A histidine on a helix of alkyl hydroperoxide reductase C from Thiobacillus denitrificans, with aspartates on either side, marks the site where an antibody Fv meets this target. All structures and binding effects described here are computed, and none is measured.

Target sequence: MISIGNTVPDVTCEAYLPDGRIEAVSLAHYRGKWLVLFFWPLDFTFVCPTEIRAYSDLSHDFDVSGAVLLGASVDSAHAHRAWVRQGLGAVRFPMLGDVSRALAQGFGVLAESGVAVRATFIINPEGRVVSVAANDLNVGRSARETLRLLHALQSGELTACEWQPGEAFVAAA

Starting design: VH: EVKLVESGGGLVKPGGSLKLSCTASGIDSSNYPRSWVRQIPEKRLEWVASILNKKNTYYPDSVKGRFTISRDNVRNILYLQMSSLRSEDTALYYCARHGSDDYWGQGTLVTVSS VL: DIVMTQAAFSNPVTLGTSASISCRSTKSLRHVVAYNSIYWYLQKPGQSPQLLIYQALFRLSGVPDRFSSSGSGTDFTLRISRVEAEDVGVYYCAQNINGRATFGGGTKLEIK

A model of the two together, with the target as the first chain:
């Protein structure tokens, strides 16, 4: 599993987007923003869709917090689209199709079975991993905990340098 | 019941200062982005300050250097310190808390006049 | 900063018919990923602004499905199917790229 402080891999995937299009997405495109990336094993199988619904329900909270929310599995973007249309329902974040497994390999979450383990990463605007979690999933609560952790890391990241009690926080450049 | 209540508005002479407050009750606002938006009646909305956390603040050029947004997360209060006020700053000032539920106050009137 | 442009008035509509409200930005709102940083607000007479749609696509909870948004890049449209009397007000588009929000001038929805 990728370590705290490491730069995320420069991987490009096709993604099924919230507006219905399929386009190539690179993680390097998100420099300057916080990134939340979570993985699930497979579409259409024993995956509990409630985690995906919980993240989708919080997409506005992530957006206004200056963060981009992404999900990924080894299924193609076309499989994601079919899943959304056939039962999962509308998803308010890009669904990356990691067909090559390069994304899951780069994050160290590719299992021997060839699917991604359930894991969530928070990545700072410089492209460095600042949180890694492989959770026992609890419906709805894990997405809210990710949001709370994001806010805590944003405060700590901005105070990492010369902050002292009573001083202003560093403004974004 | 969720309430955002602005206070501190009033009449002030050009060049003067005011400090607006926004008290949030019935909701946790401490980890959410906050903003001040002003409006002259029947005119467009104008964003004037936002704060993501204590360090990330943003202002349009029209007020930069004159207005300061800050927050007290313990008391759940948002502030707008306004200085070097001009007649064009006359407006109704709204505070907001953004997120999956987007909340706005009712506004506090600031009048800058001789 | 990015300028958002709206017409001050919609074409007047009959209750129960559709209305469209246009918004144009001076810079593409299509971000690093494929979603657009545009927001639609309604301000009813005497009320505070109310967010209807975020990121060009998503209705907030409690917003009727007769409200929808389309467009990309620099041109965006809010559509209201089956307009009701309670839809009267001023509609604002807004962008919030990099935390520096700007609003359009507002479009007043008129009923015949």
């Amino acid at each position: 599993m990728i370590s705290i402080g490491n730069t995320v891999p420069d991987v490009t995937c096709e993604a099924y987007l919230p507006d219905g299009r399929i386009e190539a997405v690179s993680l390097a495109h998100y420099r300057g923003k916080w990134l939340v990336l979570f993985f699930w094993p497979l579409d259409f199988t024993f995956v509990c869709p409630t985690e995906i619904r919980a993240y989708s329900d919080l997409s506005h909270d992530f957006d206004v917090s200056g963060a981009v929310l992404l999900g990924a599995s080894v299924d193609s973007a076309h499989a994601h689209r079919a899943w959304v249309r056939q039962g999962l329902g509308a998803v308010r974040f890009p669904m990356l199709g990691d067909v090559s497994r390069a994304l899951a390999q780069g994050f160290g979450v590719l299992a021997e079975s060839g699917v991604a383990v359930r894991a969530t990463f928070i990545i700072n605007p410089e492209g460095r991993v600042v949180s890694v979690a492989a959770n026992d999933l609890n419906v709805g609560r894990s997405a809210r905990e990710t949001l709370r952790l994001l806010h805590a890391l944003q405060s700590g990241e901005l105070t990492a340098c010369e902050w002292q009690p009573g001083e202003a926080f560093v403004a974004a450049a | 019941e969720v309430k955002l209540v602005e206070s501190g508005g009033g009449l002030v002479k050009p060049g003067g200062s005011l400090k607006l407050s926004c008290t949030a009750s019935g909701i946790d606002s401490s980890n959410y982005p906050r903003s001040w938006v002003r409006q002259i009646p029947e005119k467009r909305l104008e964003w004037v300050a936002s704060i993501l956390n204590k360090k990330n603040t943003y202002y349009p050029d029209s007020v930069k250097g004159r207005f300061t947004i800050s927050r007290d997360n313990v008391r759940n209060i948002l502030y707008l310190q306004m200085s070097s006020l001009r007649s064009e700053d006359t407006a109704l000032y709204y505070c907001a808390r953004h997120g999956s539920d987007d909340y706005w106050g009712q506004g506090t009137l600031v009048t800058v006049s001789s | 900063d990015i300028v958002m442009t709206q017409a001050a008035f919609s074409n007047p509509v009959t209750l129960g018919t559709s209305a469209s409200i246009s918004c144009r930005s001076t810079k593409s709102l299509r971000h690093v990923v494929a979603y657009n940083s545009i927001y639609w607000y309604l301000q009813k007479p005497g009320q505070s602004p109310q967010l209807l749609i975020y990121q060009a696509l998503f209705r907030l909870s409690g917003v009727p499905d007769r409200f929808s948004s389309s467009g990309s890049g620099t041109d965006f449209t809010l559509r209201i199917s089956r307009v009701e009397a309670e839809d009267v007000g001023v509609y604002y588009c807004a962008q919030n790229i990099n935390g520096r929000a700007t609003f359009g001038g507002g479009t007043k929805l008129e009923i015949k």

Numbering runs sequentially along each chain, without an antibody scheme. In the starting model, both antibody chains touch that histidine, target His60. Each design is compared with the template, the best design so far, which is initially the starting Fv.

Problem: Does the heavy-chain Gly99→Arg design retain less predicted affinity for the target than the template?

Solution: Yes, it retains less. In CDR-H3, both glycine and arginine form a backbone hydrogen bond to target His60. Arginine, however, brings its positive charge close to target Arg144, and light-chain Leu51 loses contact with target His60. Repulsion and crowding may both contribute.

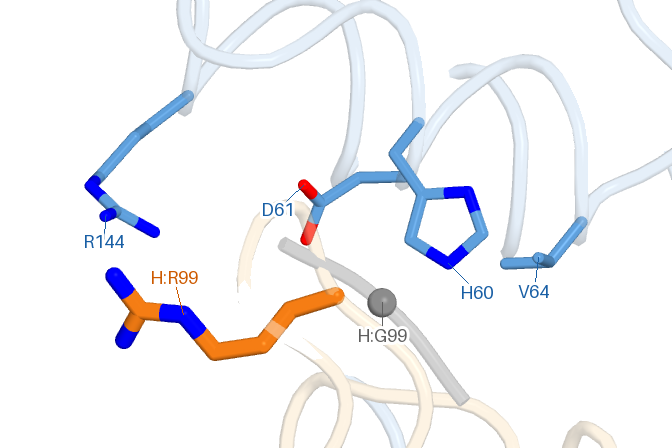
Heavy-chain Gly99→Arg, with the old residue in gray, the new one in orange, and target His60, Asp61, Val64 and Arg144 in blue. These views use one predicted model apiece and draw its polar contacts as dashes; some don't hold up in repeat predictions, and the text doesn't count them.

Problem: Does heavy-chain Pro33→Glu make this binder stickier to the target?

Solution: No, it is predicted to be far less sticky. The CDR-H1 proline rests against target Val64, whereas the glutamate design cannot be placed reliably. A carboxylate is costly to strip of water and probably suits this nonpolar neighbor poorly.

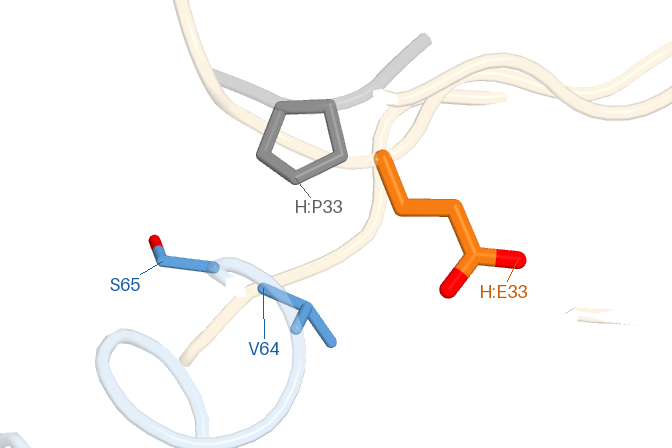
Heavy-chain Pro33→Glu beside target Val64 and Ser65.

Problem: Is the light-chain Tyr35→Arg design a weaker or stronger partner for the target?

Solution: Much weaker, the prediction suggests. The CDR-L1 tyrosine lies against target Val68 and Pro94. With arginine, no dependable binding arrangement emerges, perhaps because a flexible, charged side chain cannot replace an aromatic ring on this hydrophobic patch.

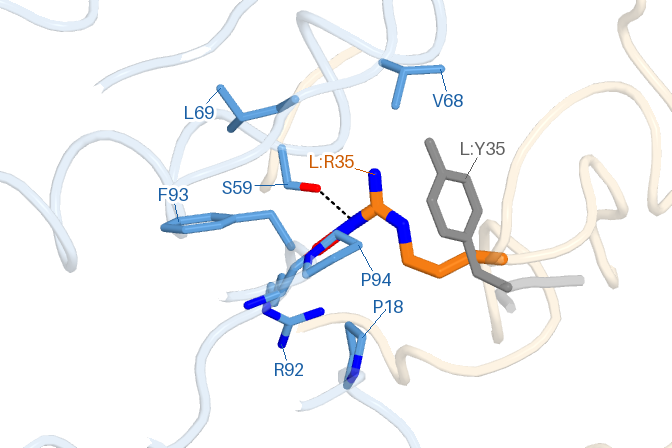
Light-chain Tyr35→Arg among target residues including Val68, Leu69, Arg92 and Pro94.

Problem: Explain how light-chain Tyr35→Glu changes binding to the target.

Solution: It erodes predicted binding. Where tyrosine covers target Val68 and Pro94, glutamate only grazes the valine. The antibody shifts, and light-chain Arg30 loses its salt bridge to target Glu23. Since either charge does harm here, the missing ring is a likely common cause.

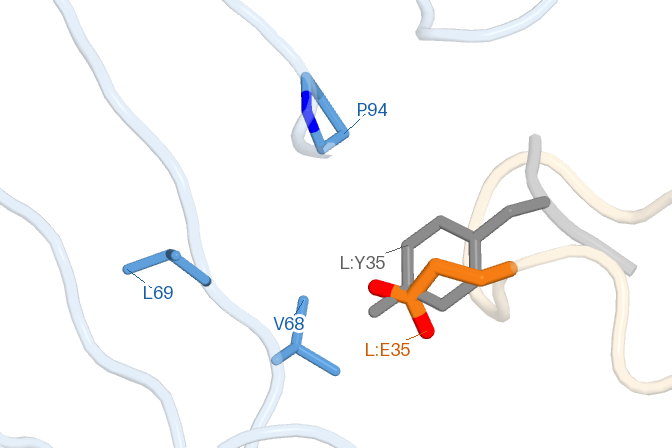
Light-chain Tyr35→Glu with target Val68, Leu69 and Pro94.

Problem: Determine whether binding rises after light-chain Phe58→Arg.

Solution: No, computed binding falls sharply. The CDR-L2 phenylalanine sits against target Pro18 and Arg92, and the mutant's position on the target is uncertain. The mutation plausibly trades useful ring packing for a positive charge beside another arginine.

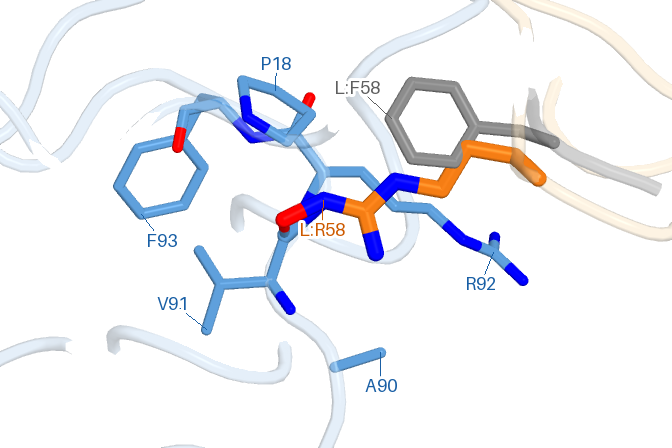
Light-chain Phe58→Arg near target Pro18, Arg92 and Phe93.

Problem: Could heavy-chain Gly99→Thr boost the binder's affinity for the target?

Solution: No, it is expected to reduce binding greatly. Glycine brings its backbone within hydrogen-bonding distance of target His60, while threonine yields no trustworthy model of the complex. Threonine is uncharged, so the difficulty may be limited space or a loop shape that needs glycine's flexibility.

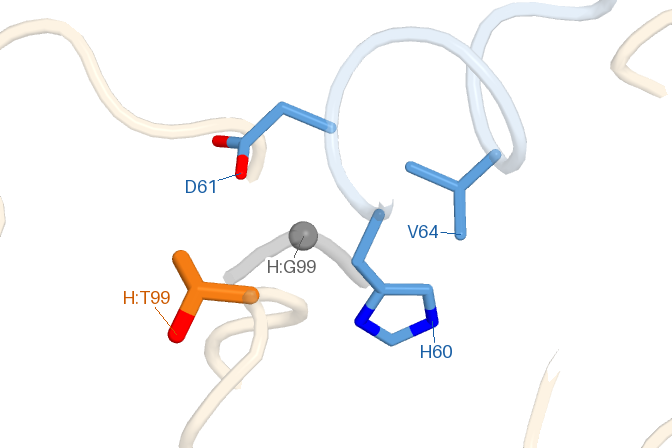
Heavy-chain Gly99→Thr with target His60, Asp61 and Val64.

Problem: Does the heavy-chain Lys55→Leu design retain less affinity than the template?

Solution: No, its predicted affinity is about the same. The CDR-H2 lysine leans on target Leu158, and the new leucine just brushes target Thr159. Neither contact seems decisive, and the template keeps lysine.

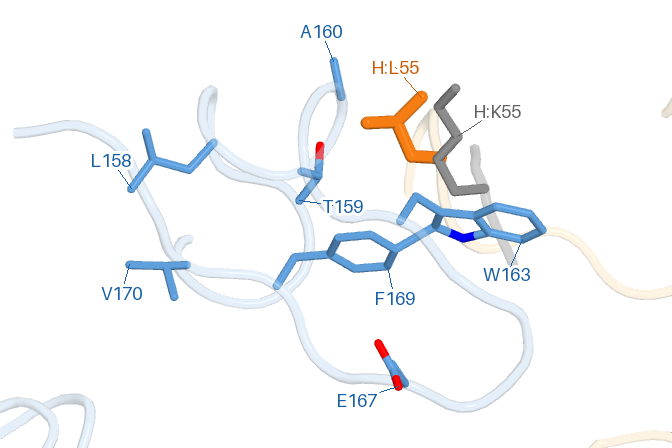
Heavy-chain Lys55→Leu among target residues including Leu158, Thr159 and Trp163.

Problem: Does heavy-chain Pro33→Met make the antibody stickier to the target?

Solution: Yes, it is modelled as stickier. Methionine contacts target Val64, as proline does, while heavy-chain Ser100 loses its side-chain hydrogen bond to target Asp61. These contacts alone do not explain the gain, though a longer, flexible, nonpolar side chain may fit the valine better. Heavy-chain Met33 joins the template.

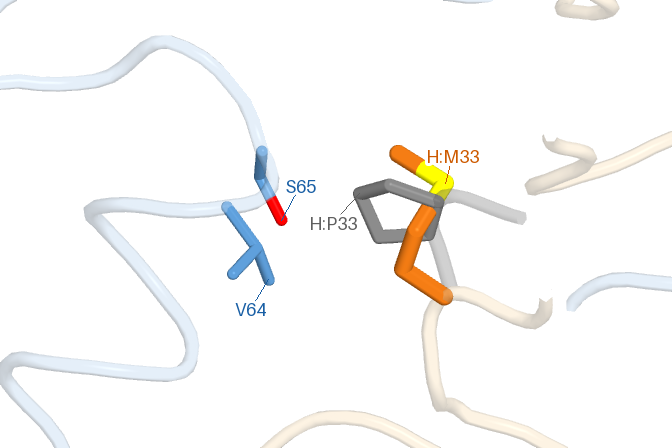
Heavy-chain Pro33→Met beside target Val64 and Ser65.

Problem: Is the heavy-chain Gly99→Leu design a weaker or stronger partner than the updated template?

Solution: Far weaker, by prediction. In this template the glycine only lightly touches target His60 and Asp61, yet leucine leaves the antibody without a reliable placement. A residue with little direct contact can still matter, perhaps by leaving room for its neighbors.

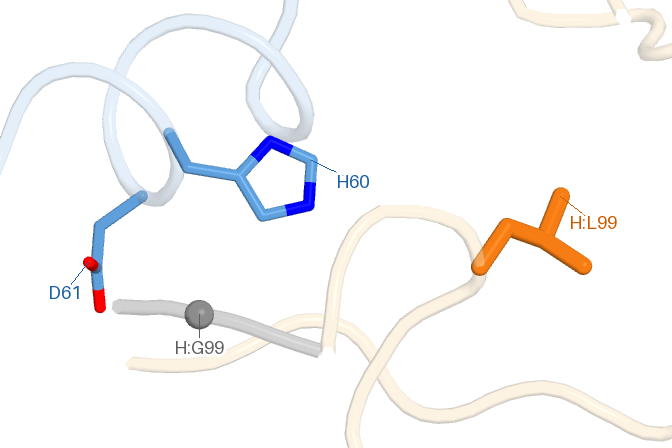
Heavy-chain Gly99→Leu, laid onto the template's pose, with target His60 and Asp61.

Problem: Explain briefly how heavy-chain Gly99→Arg changes binding now that the template carries heavy-chain Met33.

Solution: It severely erodes computed binding. Glycine's light contact with target His60 and Asp61 gives way to a complex too uncertain to interpret. Charged, polar and hydrophobic replacements all lose here, which points to size or backbone geometry more than to charge alone.

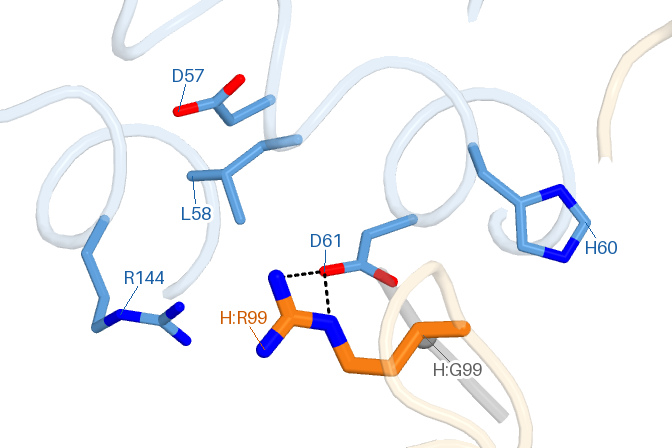
Heavy-chain Gly99→Arg with target Asp57, Leu58, His60, Asp61 and Arg144.

Problem: Determine whether binding rises after heavy-chain Ser30→Asp.

Solution: No, predicted binding falls. The CDR-H1 serine has no lasting target contact, while aspartate skims target His151 and the antibody shifts. Heavy-chain Asn31 gains packing against target His151, and heavy-chain Tyr32 against target Asp61 and Leu147. However, heavy-chain Leu52, light-chain His31 and light-chain Val33 lose their packing with target His151, Lys33 and His29, respectively. The losses apparently outweigh the gains.

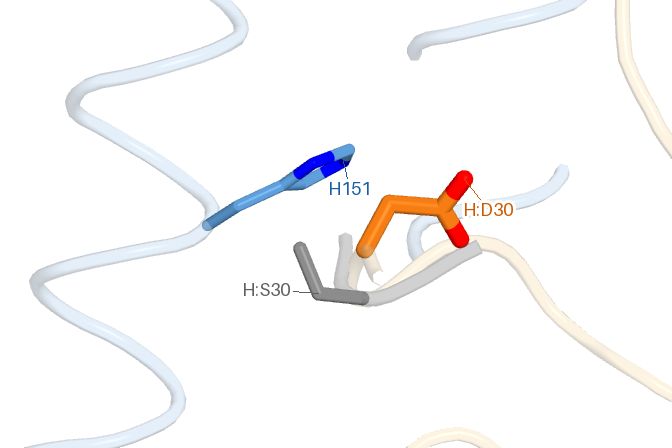
Heavy-chain Ser30→Asp near target His151, with the template laid onto the new pose.

Problem: Could heavy-chain Ser100→Trp strengthen the binder's hold on the target?

Solution: No, a large drop in binding is predicted. The CDR-H3 serine hydrogen-bonds through its backbone to target Asp61, and the tryptophan design finds no convincing fit. The bulky ring probably keeps the loop from approaching the helix.

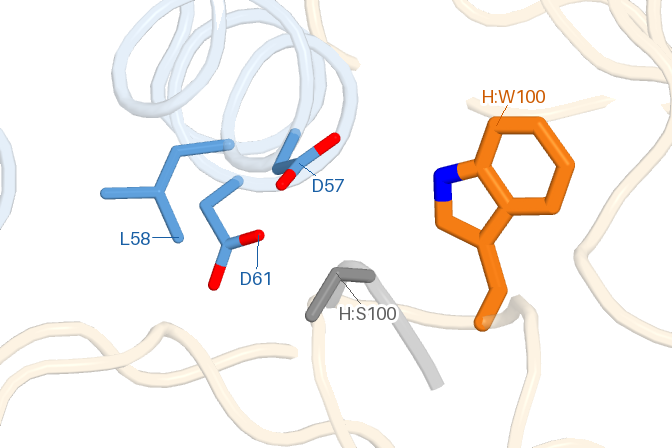
Heavy-chain Ser100→Trp, laid onto the template's pose, with target Asp57, Leu58 and Asp61.

Problem: Does the light-chain Tyr54→Trp design retain less affinity than the template?

Solution: Yes, its computed affinity is lower. This framework tyrosine hydrogen-bonds to target Ser59 and Arg92 while lying against target Ser59 and His60. Tryptophan keeps that packing and reaches target Asp63, but forms neither bond, suggesting that the hydroxyl matters. Backbone hydrogen bonds from light-chain Val33 to target Tyr30 and from light-chain Ile97 to target Lys33 also disappear.

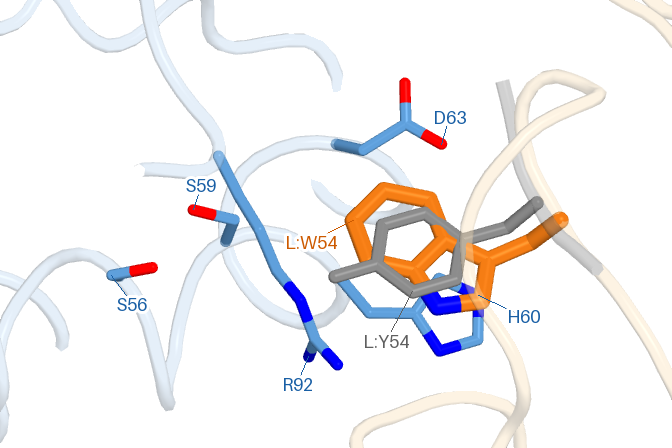
Light-chain Tyr54→Trp with target Ser56, Ser59, His60, Asp63 and Arg92.

Problem: Does light-chain Arg59→Lys make this binder stickier?

Solution: No, it is predicted to be about equally sticky. Either CDR-L2 residue hydrogen-bonds to target Arg92 through its backbone, which may explain why the swap is tolerated. Heavy-chain Ser100 regains its side-chain hydrogen bond to target Asp61 without clear benefit, and the template keeps arginine.

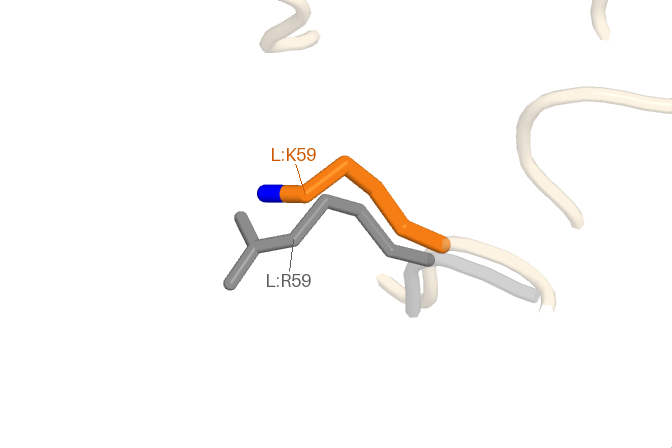
Light-chain Arg59→Lys, with no target residue near enough to draw.

Problem: Is the light-chain Val33→Pro design a weaker or stronger partner for the target?

Solution: Stronger, according to the prediction. The CDR-L1 valine contacts target Val25 and His29, whereas proline nestles against target His29 and Tyr30 and keeps the backbone hydrogen bond to that tyrosine. Light-chain Ala34 also gains contact with target Pro94. Proline's rigid ring may steady the loop in a suitable shape. The mutation is carried forward.

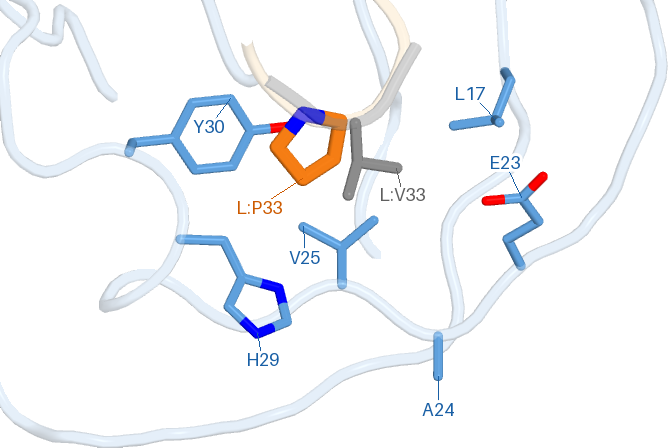
Light-chain Val33→Pro among target residues including Val25, His29 and Tyr30.

Problem: Explain how light-chain Ser37→Tyr changes binding.

Solution: It boosts modelled binding. The CDR-L1 serine makes no consistent target contact, but tyrosine reaches target Lys33, whose long aliphatic stem can suit an aromatic ring. Heavy-chain Gly99 also gains a backbone hydrogen bond to target His60. These gains seem to outweigh the lost backbone bond from heavy-chain Asn31 to target His151 and the lost packing of heavy-chain Leu52 with target Ser65 and light-chain Tyr39 with target His60. Light-chain Tyr37 enters the template.

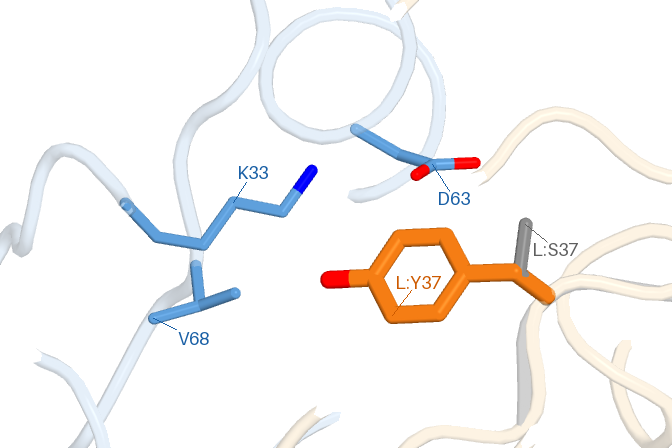
Light-chain Ser37→Tyr with target Lys33, Asp63 and Val68.

Problem: Determine whether binding rises after heavy-chain Ser30→Lys.

Solution: No, predicted binding stays roughly flat. Serine now makes glancing contact with target Gln164 and Pro165, and lysine finds no steady partner. Little seems to be lost or gained, so the template keeps serine.

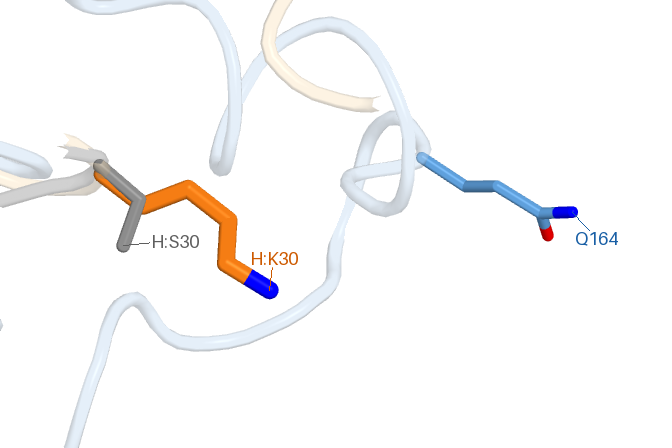
Heavy-chain Ser30→Lys near target Gln164.

The best design overall combines heavy-chain Pro33→Met with light-chain Val33→Pro and Ser37→Tyr. It is predicted to bind far better than the starting Fv, and its interface is modelled with confidence.

Final design: VH: EVKLVESGGGLVKPGGSLKLSCTASGIDSSNYMRSWVRQIPEKRLEWVASILNKKNTYYPDSVKGRFTISRDNVRNILYLQMSSLRSEDTALYYCARHGSDDYWGQGTLVTVSS VL: DIVMTQAAFSNPVTLGTSASISCRSTKSLRHVPAYNYIYWYLQKPGQSPQLLIYQALFRLSGVPDRFSSSGSGTDFTLRISRVEAEDVGVYYCAQNINGRATFGGGTKLEIK

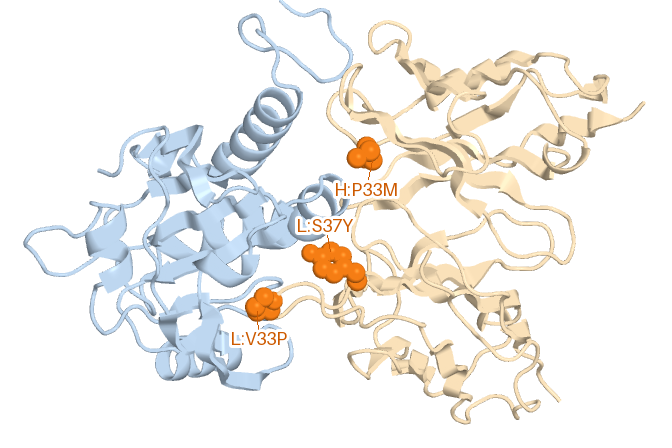
The whole final complex, with the target in pale blue, the binder in pale orange and the side chains that differ from the start as orange spheres.

Against this target, the predictions favor a light-chain surface rich in rings. Light-chain Tyr35 covers target Val68 and Pro94, light-chain Phe58 meets target Pro18 and Arg92, and light-chain Tyr37 reaches target Lys33. Proline is preferred over valine at light-chain position 33, against target His29 and Tyr30. Beside target His60, light-chain position 54 favors tyrosine, which offers hydrogen bonds as well as packing.

On the heavy-chain side, they favor nonpolar methionine at position 33 against target Val64, and small CDR-H3 residues, Gly99 and Ser100, whose backbones bond to target His60 and Asp61. Heavy-chain position 55 tolerates leucine, and heavy-chain position 30 and light-chain position 59 tolerate lysine, all without clear gain.

The predictions argue against charge in place of light-chain Tyr35 or Phe58, acidic residues at heavy-chain positions 30 and 33, and tryptophan at light-chain position 54. Where CDR-H3 meets the target helix, they favor leaving heavy-chain Gly99 alone and keeping bulk away from heavy-chain position 100.